Client: How can a nanobody grip a surface where exposed aromatic rings lie among long, charged side chains? The target is bacterial large ribosomal subunit protein bL9.

Target sequence: MKVILKENIEKLGFKDEIVDVKNGFARNFLIPKNKAVIATENAIKVLNENLRQQESKLKEEIENANKTLEELSKLNIVIKSKLQEDGKKLFGSISSKQLVDEIGKHGIEIDRKFVKLNSVKEIGSYTAEIRLHRKVNCSLEFKVVSDKN

Starting nanobody: ELQLVESGGGLVQAGGSLTVSCAASGRTFSDLDMGWSRQAPGKERELVAGIISDGDTFYADSVKGRFTISRDNAKNTLYLQMNSLKPEDTAMYYCAADGGLFYTKPGFGGDEYWGQGTQVTVSG

The two are predicted to dock like this:
């Protein structure tokens, strides 16, 4: 079912975003906990009017998010990790926290809650999906290499 | 990679109790949002209980007051305690994490993982 988020929710989306979720998740968690409302035609119309009334604030937020996106696009992110005996596989996987921490070393703060990272189990080049704002997303390339041990 | 392995299913009498477990490995367990879905023959998969990484829990109306979801971070294990079991609780019970809990398809914010399931059969 489609719902309108009333707050930022980790792994799901931003406030005022429309998301399509399992009926059981919406009915038993999001709606009863006032974290979302059903995205009816009328609710969407009200949402759009509220967003129009906040146009100047939203524009500033989008501009700030786009500046962060430009900074991210200039980074060369390299994560060092320990390898298994085959010289390719990692002892674990790379976490979104590790990626966000590495980005932070370059002076850019990213909310880990809005980073999507597929399973990374070997050395190589990868992408992570980062949401900076409801309307601003980016794909961040990064590399995983041996820590020389 | 995250691996989810269910266990503890079996045959139980109506009115009885059973605990099913889900062992998780390959990710930091405390970061996962987790839950249980079930699928009876000829029916769609139904989300019955969930526990968010911050500790919030939720239940489907059909199991409230009878089922309790919990987790043990030291053992990397998710539990579903099922009390006052009914024949209509008969199903394959699946552990799910992150996007597998939230979406019908993989979504933003996590990997969608499912276990192989454990059968619970309630007789009588």
């Amino acid at each position: 079912m489609k719902v309108i988020l009333k707050e930022n929710i980790e792994k799901l989306g931003f406030k005022d975003e429309i998301v399509d979720v399992k009926n059981g998740f919406a009915r038993n968690f999001l709606i009863p906990k006032n974290k979302a409302v059903i995205a009816t035609e009328n609710a969407i119309k009200v949402l759009n009017e509220n967003l129009r009334q906040q146009e100047s604030k939203l524009k500033e937020e989008i501009e700030n998010a786009n500046k962060t996106l430009e900074e991210l696009s200039k980074l060369n992110i390299v994560i060092k990790s320990k390898l298994q005996e085959d010289g390719k596989k990692l002892f674990g996987s790379i976490s979104s926290k590790q990626l966000v921490d590495e980005i932070g070393k370059h002076g850019i703060e990213i909310d880990r809650k809005f980073v999507k990272l597929n399973s990374v189990k070997e050395i190589g080049s990868y992408t992570a999906e980062i949401r900076l704002h409801r309307k601003v997303n980016c794909s961040l390339e990064f590399k995983v290499v041996s820590d020389k041990n | 990679e995250l691996q989810l392995v269910e266990s503890g299913g079996g045959l139980v009498q109506a009115g009885g109790s059973l605990t099913v477990s889900c062992a998780a490995s390959g990710r930091t367990f405390s970061d996962l949002d987790m839950g249980w879905s079930r699928q009876a023959p000829g029916k769609e998969r139904e989300l019955v209980a969930g526990i968010i990484s911050d500790g919030d829990t939720f239940y489907a109306d059909s199991v409230k007051g009878r089922f309790t979801i919990s987790r043990d971070n030291a053992k990397n294990t998710l539990y579903l305690q099922m009390n006052s079991l009914k024949p209509e609780d008969t199903a394959m019970y699946y552990c799910a994490a992150d996007g597998g809990l939230f979406y019908t398809k993989p979504g933003f914010g996590g990997d969608e993982y499912w276990g192989q399931g454990t059968q619970v059969t309630v007789s009588g």

Consultant: It has to cover the rings while giving the charges partners. At the start, binder L47, I52 and F58 lie against a helical patch around target F25 and F29. Binder D33 and D98 form salt bridges with target K11, and CDR3 reaches from target K22 to R131. Numbering is sequential along each chain, with no antibody scheme. Every structure and outcome here is a model's prediction, not a laboratory measurement.

Client: The first round is D31N/I52D/G100N/F108Y. What do the original residues touch?

Consultant: D31 and G100 make backbone hydrogen bonds to target K11 and K22, I52 covers target F29, and F108 rests on target F114, V115, K116, E129 and R131. Predicted binding is greatly reduced, so the start remains the working design. No reliable pose emerges. A charge against F29 is plausibly costly, but the four swaps cannot be separated.

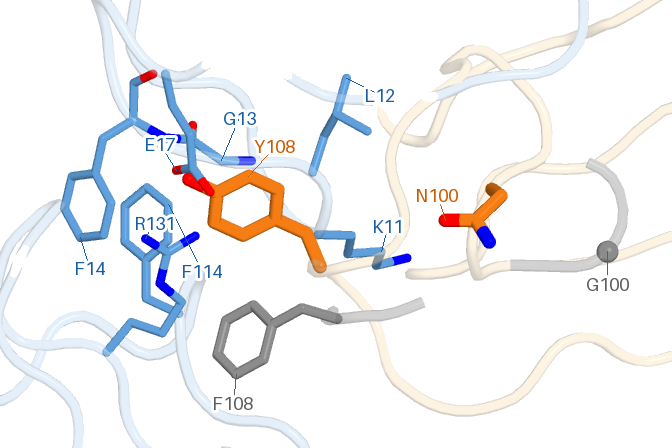
F108Y/G100N laid onto the earlier pose, with old side chains gray, new ones orange, and target residues including K11, F114 and R131 blue. In every panel, a dashed line is a polar contact in that particular model; some don't hold up in repeat predictions, and the text doesn't count them.

Client: What about G100A/L101P?

Consultant: G100 bonds to target K22, while L101 only grazes target K22 and F25. The variant is inferior by the score and is dropped. A100 keeps the bond and binder G109 gains one to target K11, so the contacts offer little explanation. Proline may strain the loop.

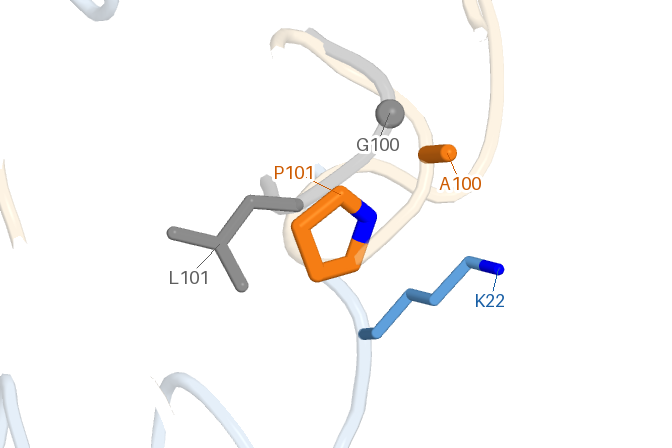
G100A/L101P with target K22.

Client: And F58H/L101D?

Consultant: F58 lies across target F25, N28 and F29, with L101 at the fringe. This pair is much less likely to bind, by the model, and is set aside. Its placement is uncertain. Both swaps add polarity near the target's rings, which probably prefer nonpolar cover.

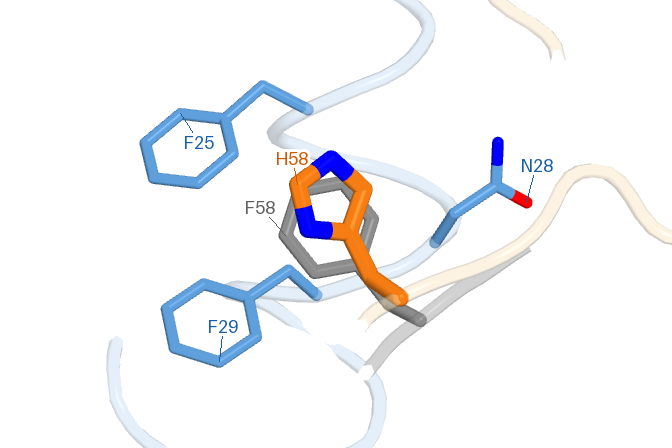
F58H with target F25, N28 and F29.

Client: How does D54N/D56E/K105P/D111Y fare?

Consultant: D54 and K105 have no lasting contacts, D56 brushes target F29 and K33, and D111 brushes target N118. Computed binding goes down sharply, and the start stays. There is no dependable pose, and such light contacts do not explain the drop. Altered loop shape might.

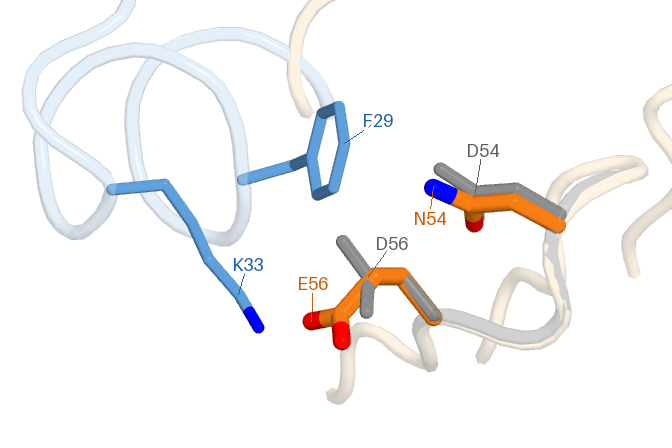
D56E/D54N laid onto the earlier pose, with target F29 and K33.

Client: What happens with G100A/K105T?

Consultant: G100 has its backbone bond to target K22, and K105 has no steady partner. Predicted binding is improved, and this becomes the working design. A100 now only skims K22, and T105 skims target D20. Binder Y103 gains contact with target K11 and F25, while binder F108 loses target E129. The loop may settle better overall. Since G100A also appears alongside L101P, the accompanying swap seems to matter.

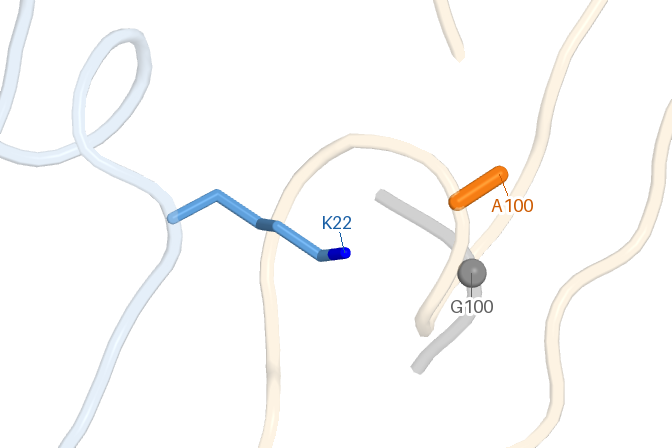
G100A with target K22.

Client: Next is S53H/G107Y.

Consultant: S53 hardly reaches target E10, and G107 makes a backbone hydrogen bond to target K116. The pair is superior by the score and is carried forward. H53 lies against E10 and hydrogen-bonds to it. Y107 keeps the backbone bond and adds contact with target E129 and R131. Both larger side chains appear to fill unused space, so either could contribute.

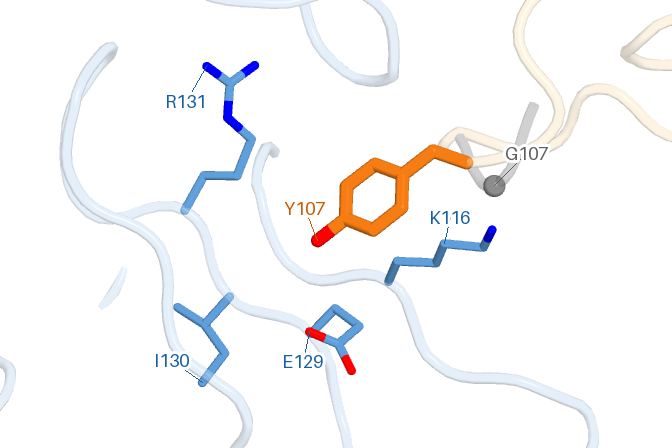
G107Y with target K116, E129 and R131.

Client: What of I52L/F102L/Y103R/G110A?

Consultant: I52 covers target F29, and F102 touches target F25 while pairing backbones with target K22. Y103 rests on target K11 and L12, and G110 has no stable contact. The set is predicted to improve binding and joins the working design.

L52 spans both F25 and F29, L102 keeps the backbone pairing, and R103 hydrogen-bonds to the backbone of L12. Binder D33, D98, L102, Y107 and A110 all gain contact with K11, though some contacts go, including Y107's bond to target K116. Lysine has a hydrocarbon stem beneath its charge, so enclosing it may help, as may the wider ring coverage. No single swap can be credited.

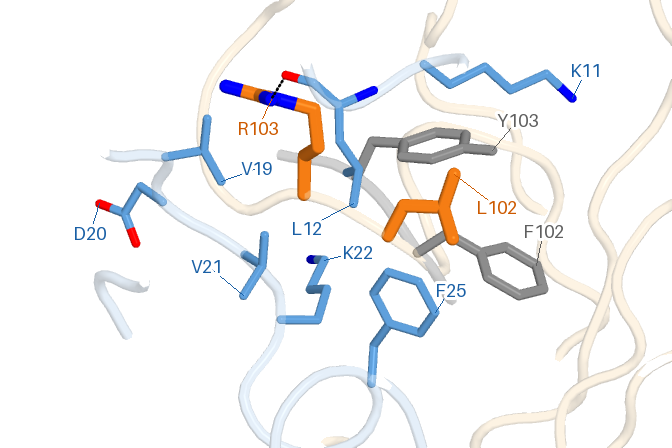
Y103R/F102L with target K11, L12, K22 and F25.

Client: How about L102V/E112D?

Consultant: L102 touches target K11 and F25, and E112 forms a salt bridge with target K22. Computed binding goes down steeply, so neither swap is kept. V102 retains F25 and the backbone pairing but misses K11, D112 loses its bridge, and binder D33 loses its own bridge to K11. Both replacements are one carbon shorter, which suggests that reach matters.

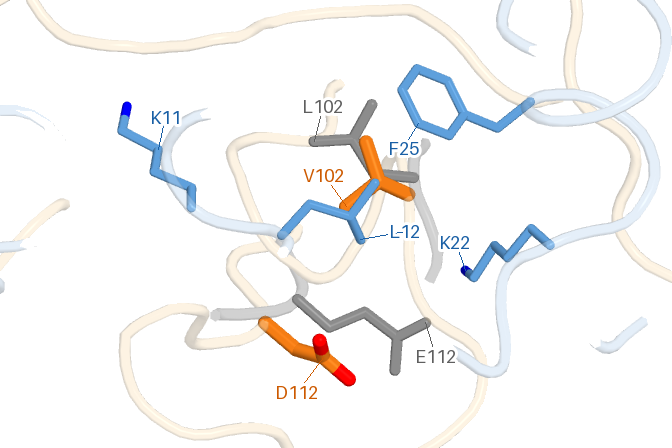
L102V/E112D with target K11, K22 and F25.

Client: And F58Y/A100T?

Consultant: F58 covers target F25, N28 and F29, while A100 grazes target K22. The result is far inferior by the score and is discarded. The new residues keep those partners, but binder L52 loses F25, binder F108 loses target F114, and binder E112 loses its salt bridge. The added bulk may shift the whole fit.

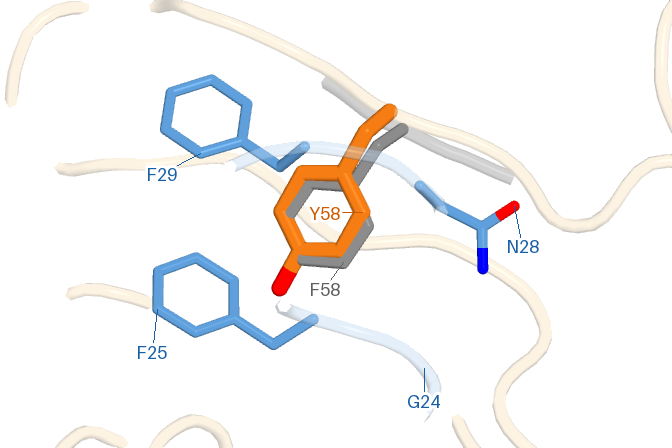
F58Y with target G24, F25, N28 and F29.

Client: What does A100E/D111Y do?

Consultant: A100 and D111 only brush target K22 and K116, respectively. The pair is predicted to impair binding severely, and the working design stands. With no trustworthy pose the cause is unclear, but placing an acid near a lysine evidently guarantees nothing.

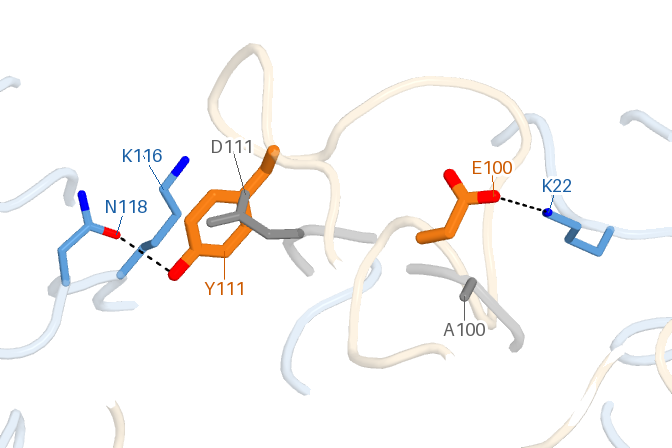
D111Y/A100E with target K22, K116 and N118.

Client: The next round is D33E/Y59Q/R103W/T104K.

Consultant: D33 bridges to target K11, Y59 skims target N28, and R103 bonds to the backbone of target L12. T104 hydrogen-bonds to both backbone and side chain of target D20. Predicted binding is reduced, so the set is dropped. E33 keeps the bridge, W103 bonds to the K11 backbone instead, and K104 retains only the backbone-to-backbone bond of those to D20. Binder T105 gains bonds to D20, but binder L52 loses target F25, and binder L102 and Y107 lose K11. Those losses may outweigh the gains.

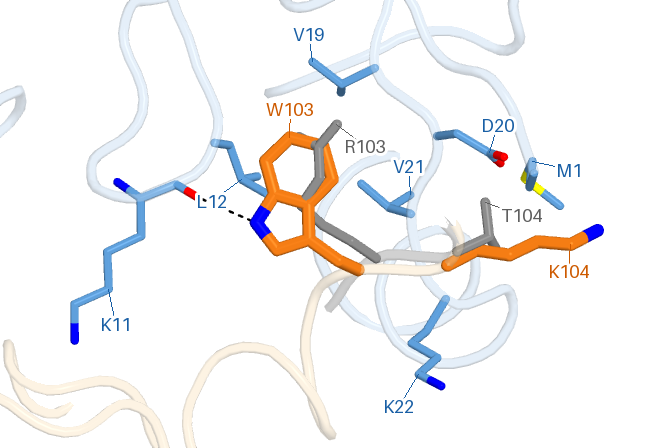
R103W/T104K with target K11, L12, V19, D20 and V21.

Client: What about F58L/T104W?

Consultant: F58 sits on the target's aromatic patch, and T104 holds target D20. This variant is far less likely to bind, by the model, and is not adopted. L58 keeps the same partners, but W104 scarcely meets D20, and binder D98 and A110 no longer pack against target K11. Losing threonine's hydrogen bonds is a likely cost, though leucine may also fit less well.

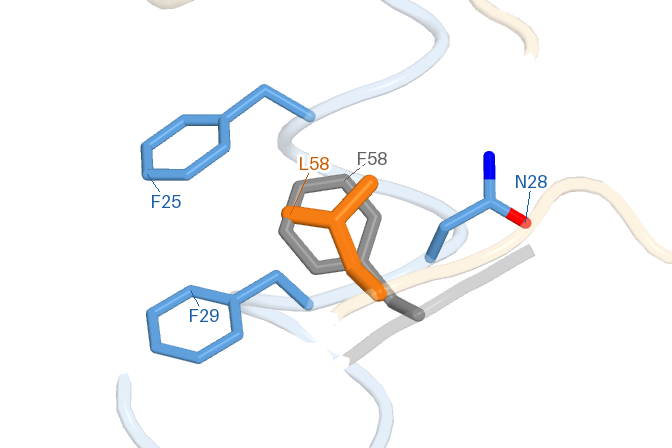
F58L with target F25, N28 and F29.

Client: And D33Q/F58S/D98E/T104Y?

Consultant: D33 and D98 pair with target K11, F58 covers the target's rings, and T104 bonds to target D20. Computed binding goes down a long way, leaving the working design as it is. No convincing pose is found, perhaps because three anchoring regions are disturbed together.

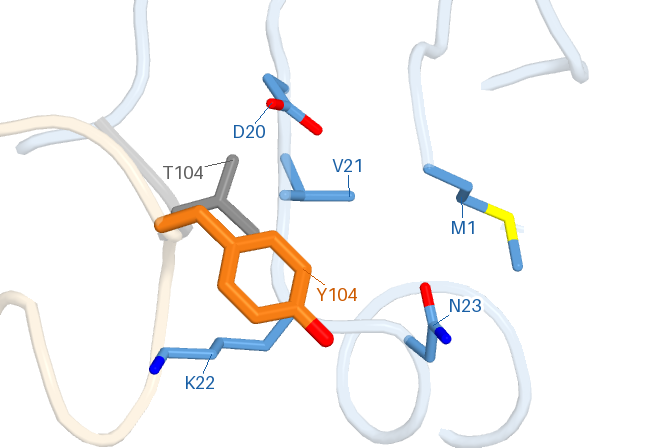
T104Y with target D20, V21 and K22.

Client: How does D98G/F108L turn out?

Consultant: D98 bridges to target K11, and F108 spans target F114, V115, K116, E129 and R131. Predicted binding is strongly reduced, and both swaps are left behind. G98 has no steady partner, L108 reaches only R131, and binder D33 and L102 pack less around K11. The missing charge and the missing ring could each be responsible.

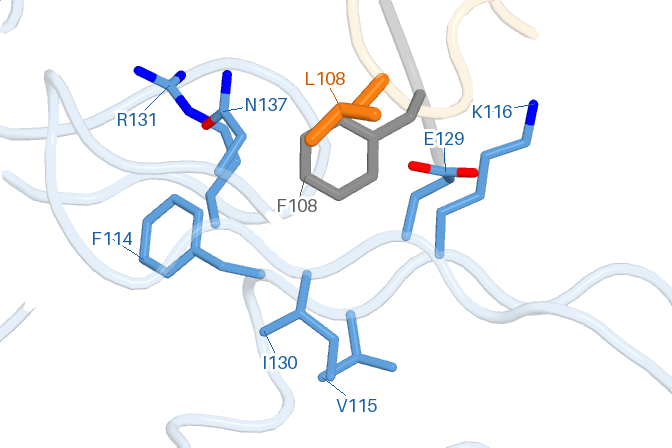
F108L with target F114, V115, K116, E129 and R131.

Client: What about H53S/R103Y, which restores two starting residues?

Consultant: H53 hydrogen-bonds to target E10, and R103 to the backbone of target L12. The reversal is far inferior by the score and is not kept. Y103 still touches L12, but both bonds vanish and packing around target K11 thins. At least one of these polar contacts probably helps position the loops.

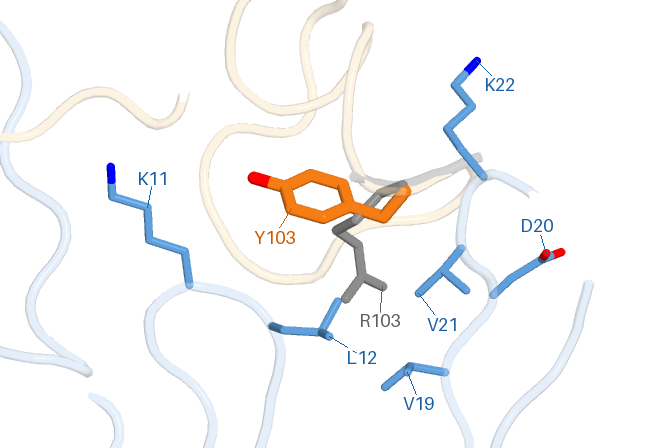
R103Y with target K11, L12 and V21.

Client: And L52V/L102Y?

Consultant: L52 covers target F25 and F29, and L102 touches target K11 and F25. The pair is predicted to impair binding greatly and is rejected. V52 reaches only F29. Y102 keeps its partners, but binder T104 loses its backbone pairing with target D20. Valine may be too short, and tyrosine may displace the neighbouring loop.

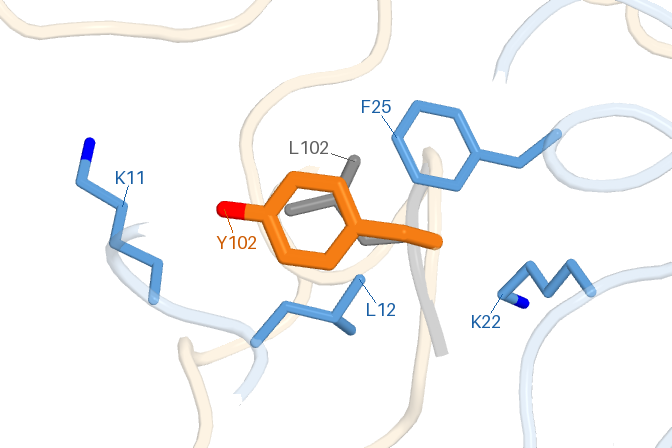
L102Y with target K11, K22 and F25.

Client: Which design comes out best overall?

Consultant: The working design from round seven, carrying I52L/S53H/G100A/F102L/Y103R/K105T/G107Y/G110A. Its predicted binding is greatly improved over the start, though confidence in its modelled interface is only moderate.

Final sequence: ELQLVESGGGLVQAGGSLTVSCAASGRTFSDLDMGWSRQAPGKERELVAGILHDGDTFYADSVKGRFTISRDNAKNTLYLQMNSLKPEDTAMYYCAADGALLRTTPYFGADEYWGQGTQVTVSG

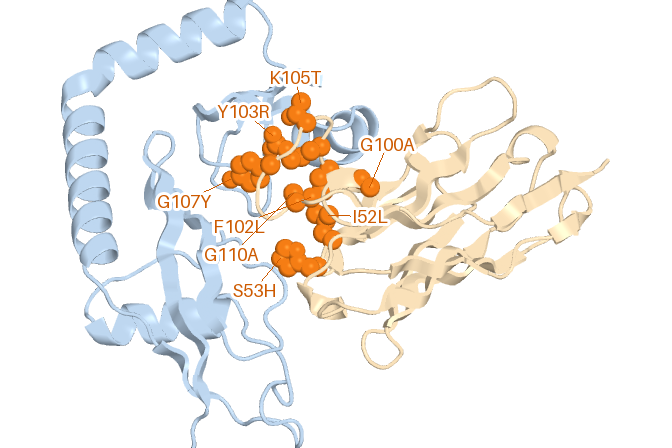
The whole final complex, with the target pale blue, the binder pale orange, and side chains that differ from the start as orange spheres.

Client: So what does this target want from a binder?

Consultant: The predictions favor surrounding target K11 with acids at binder 33 and 98 and with packing from binder L102, Y107 and A110. Target F25 and F29 suit nonpolar cover from binder L52 and F58, while the target patch around F114 and R131 suits phenylalanine at binder 108. Among polar contacts, they favor binder H53 for target E10, binder R103 for the target L12 backbone, binder T104 for target D20, and binder E112 for target K22.

They argue against shortening side chains that reach the lysines, adding polarity over the rings, putting bulk at binder 100 or 104, and introducing prolines into CDR3. Since every round combines swaps, each preference for a single position remains an inference.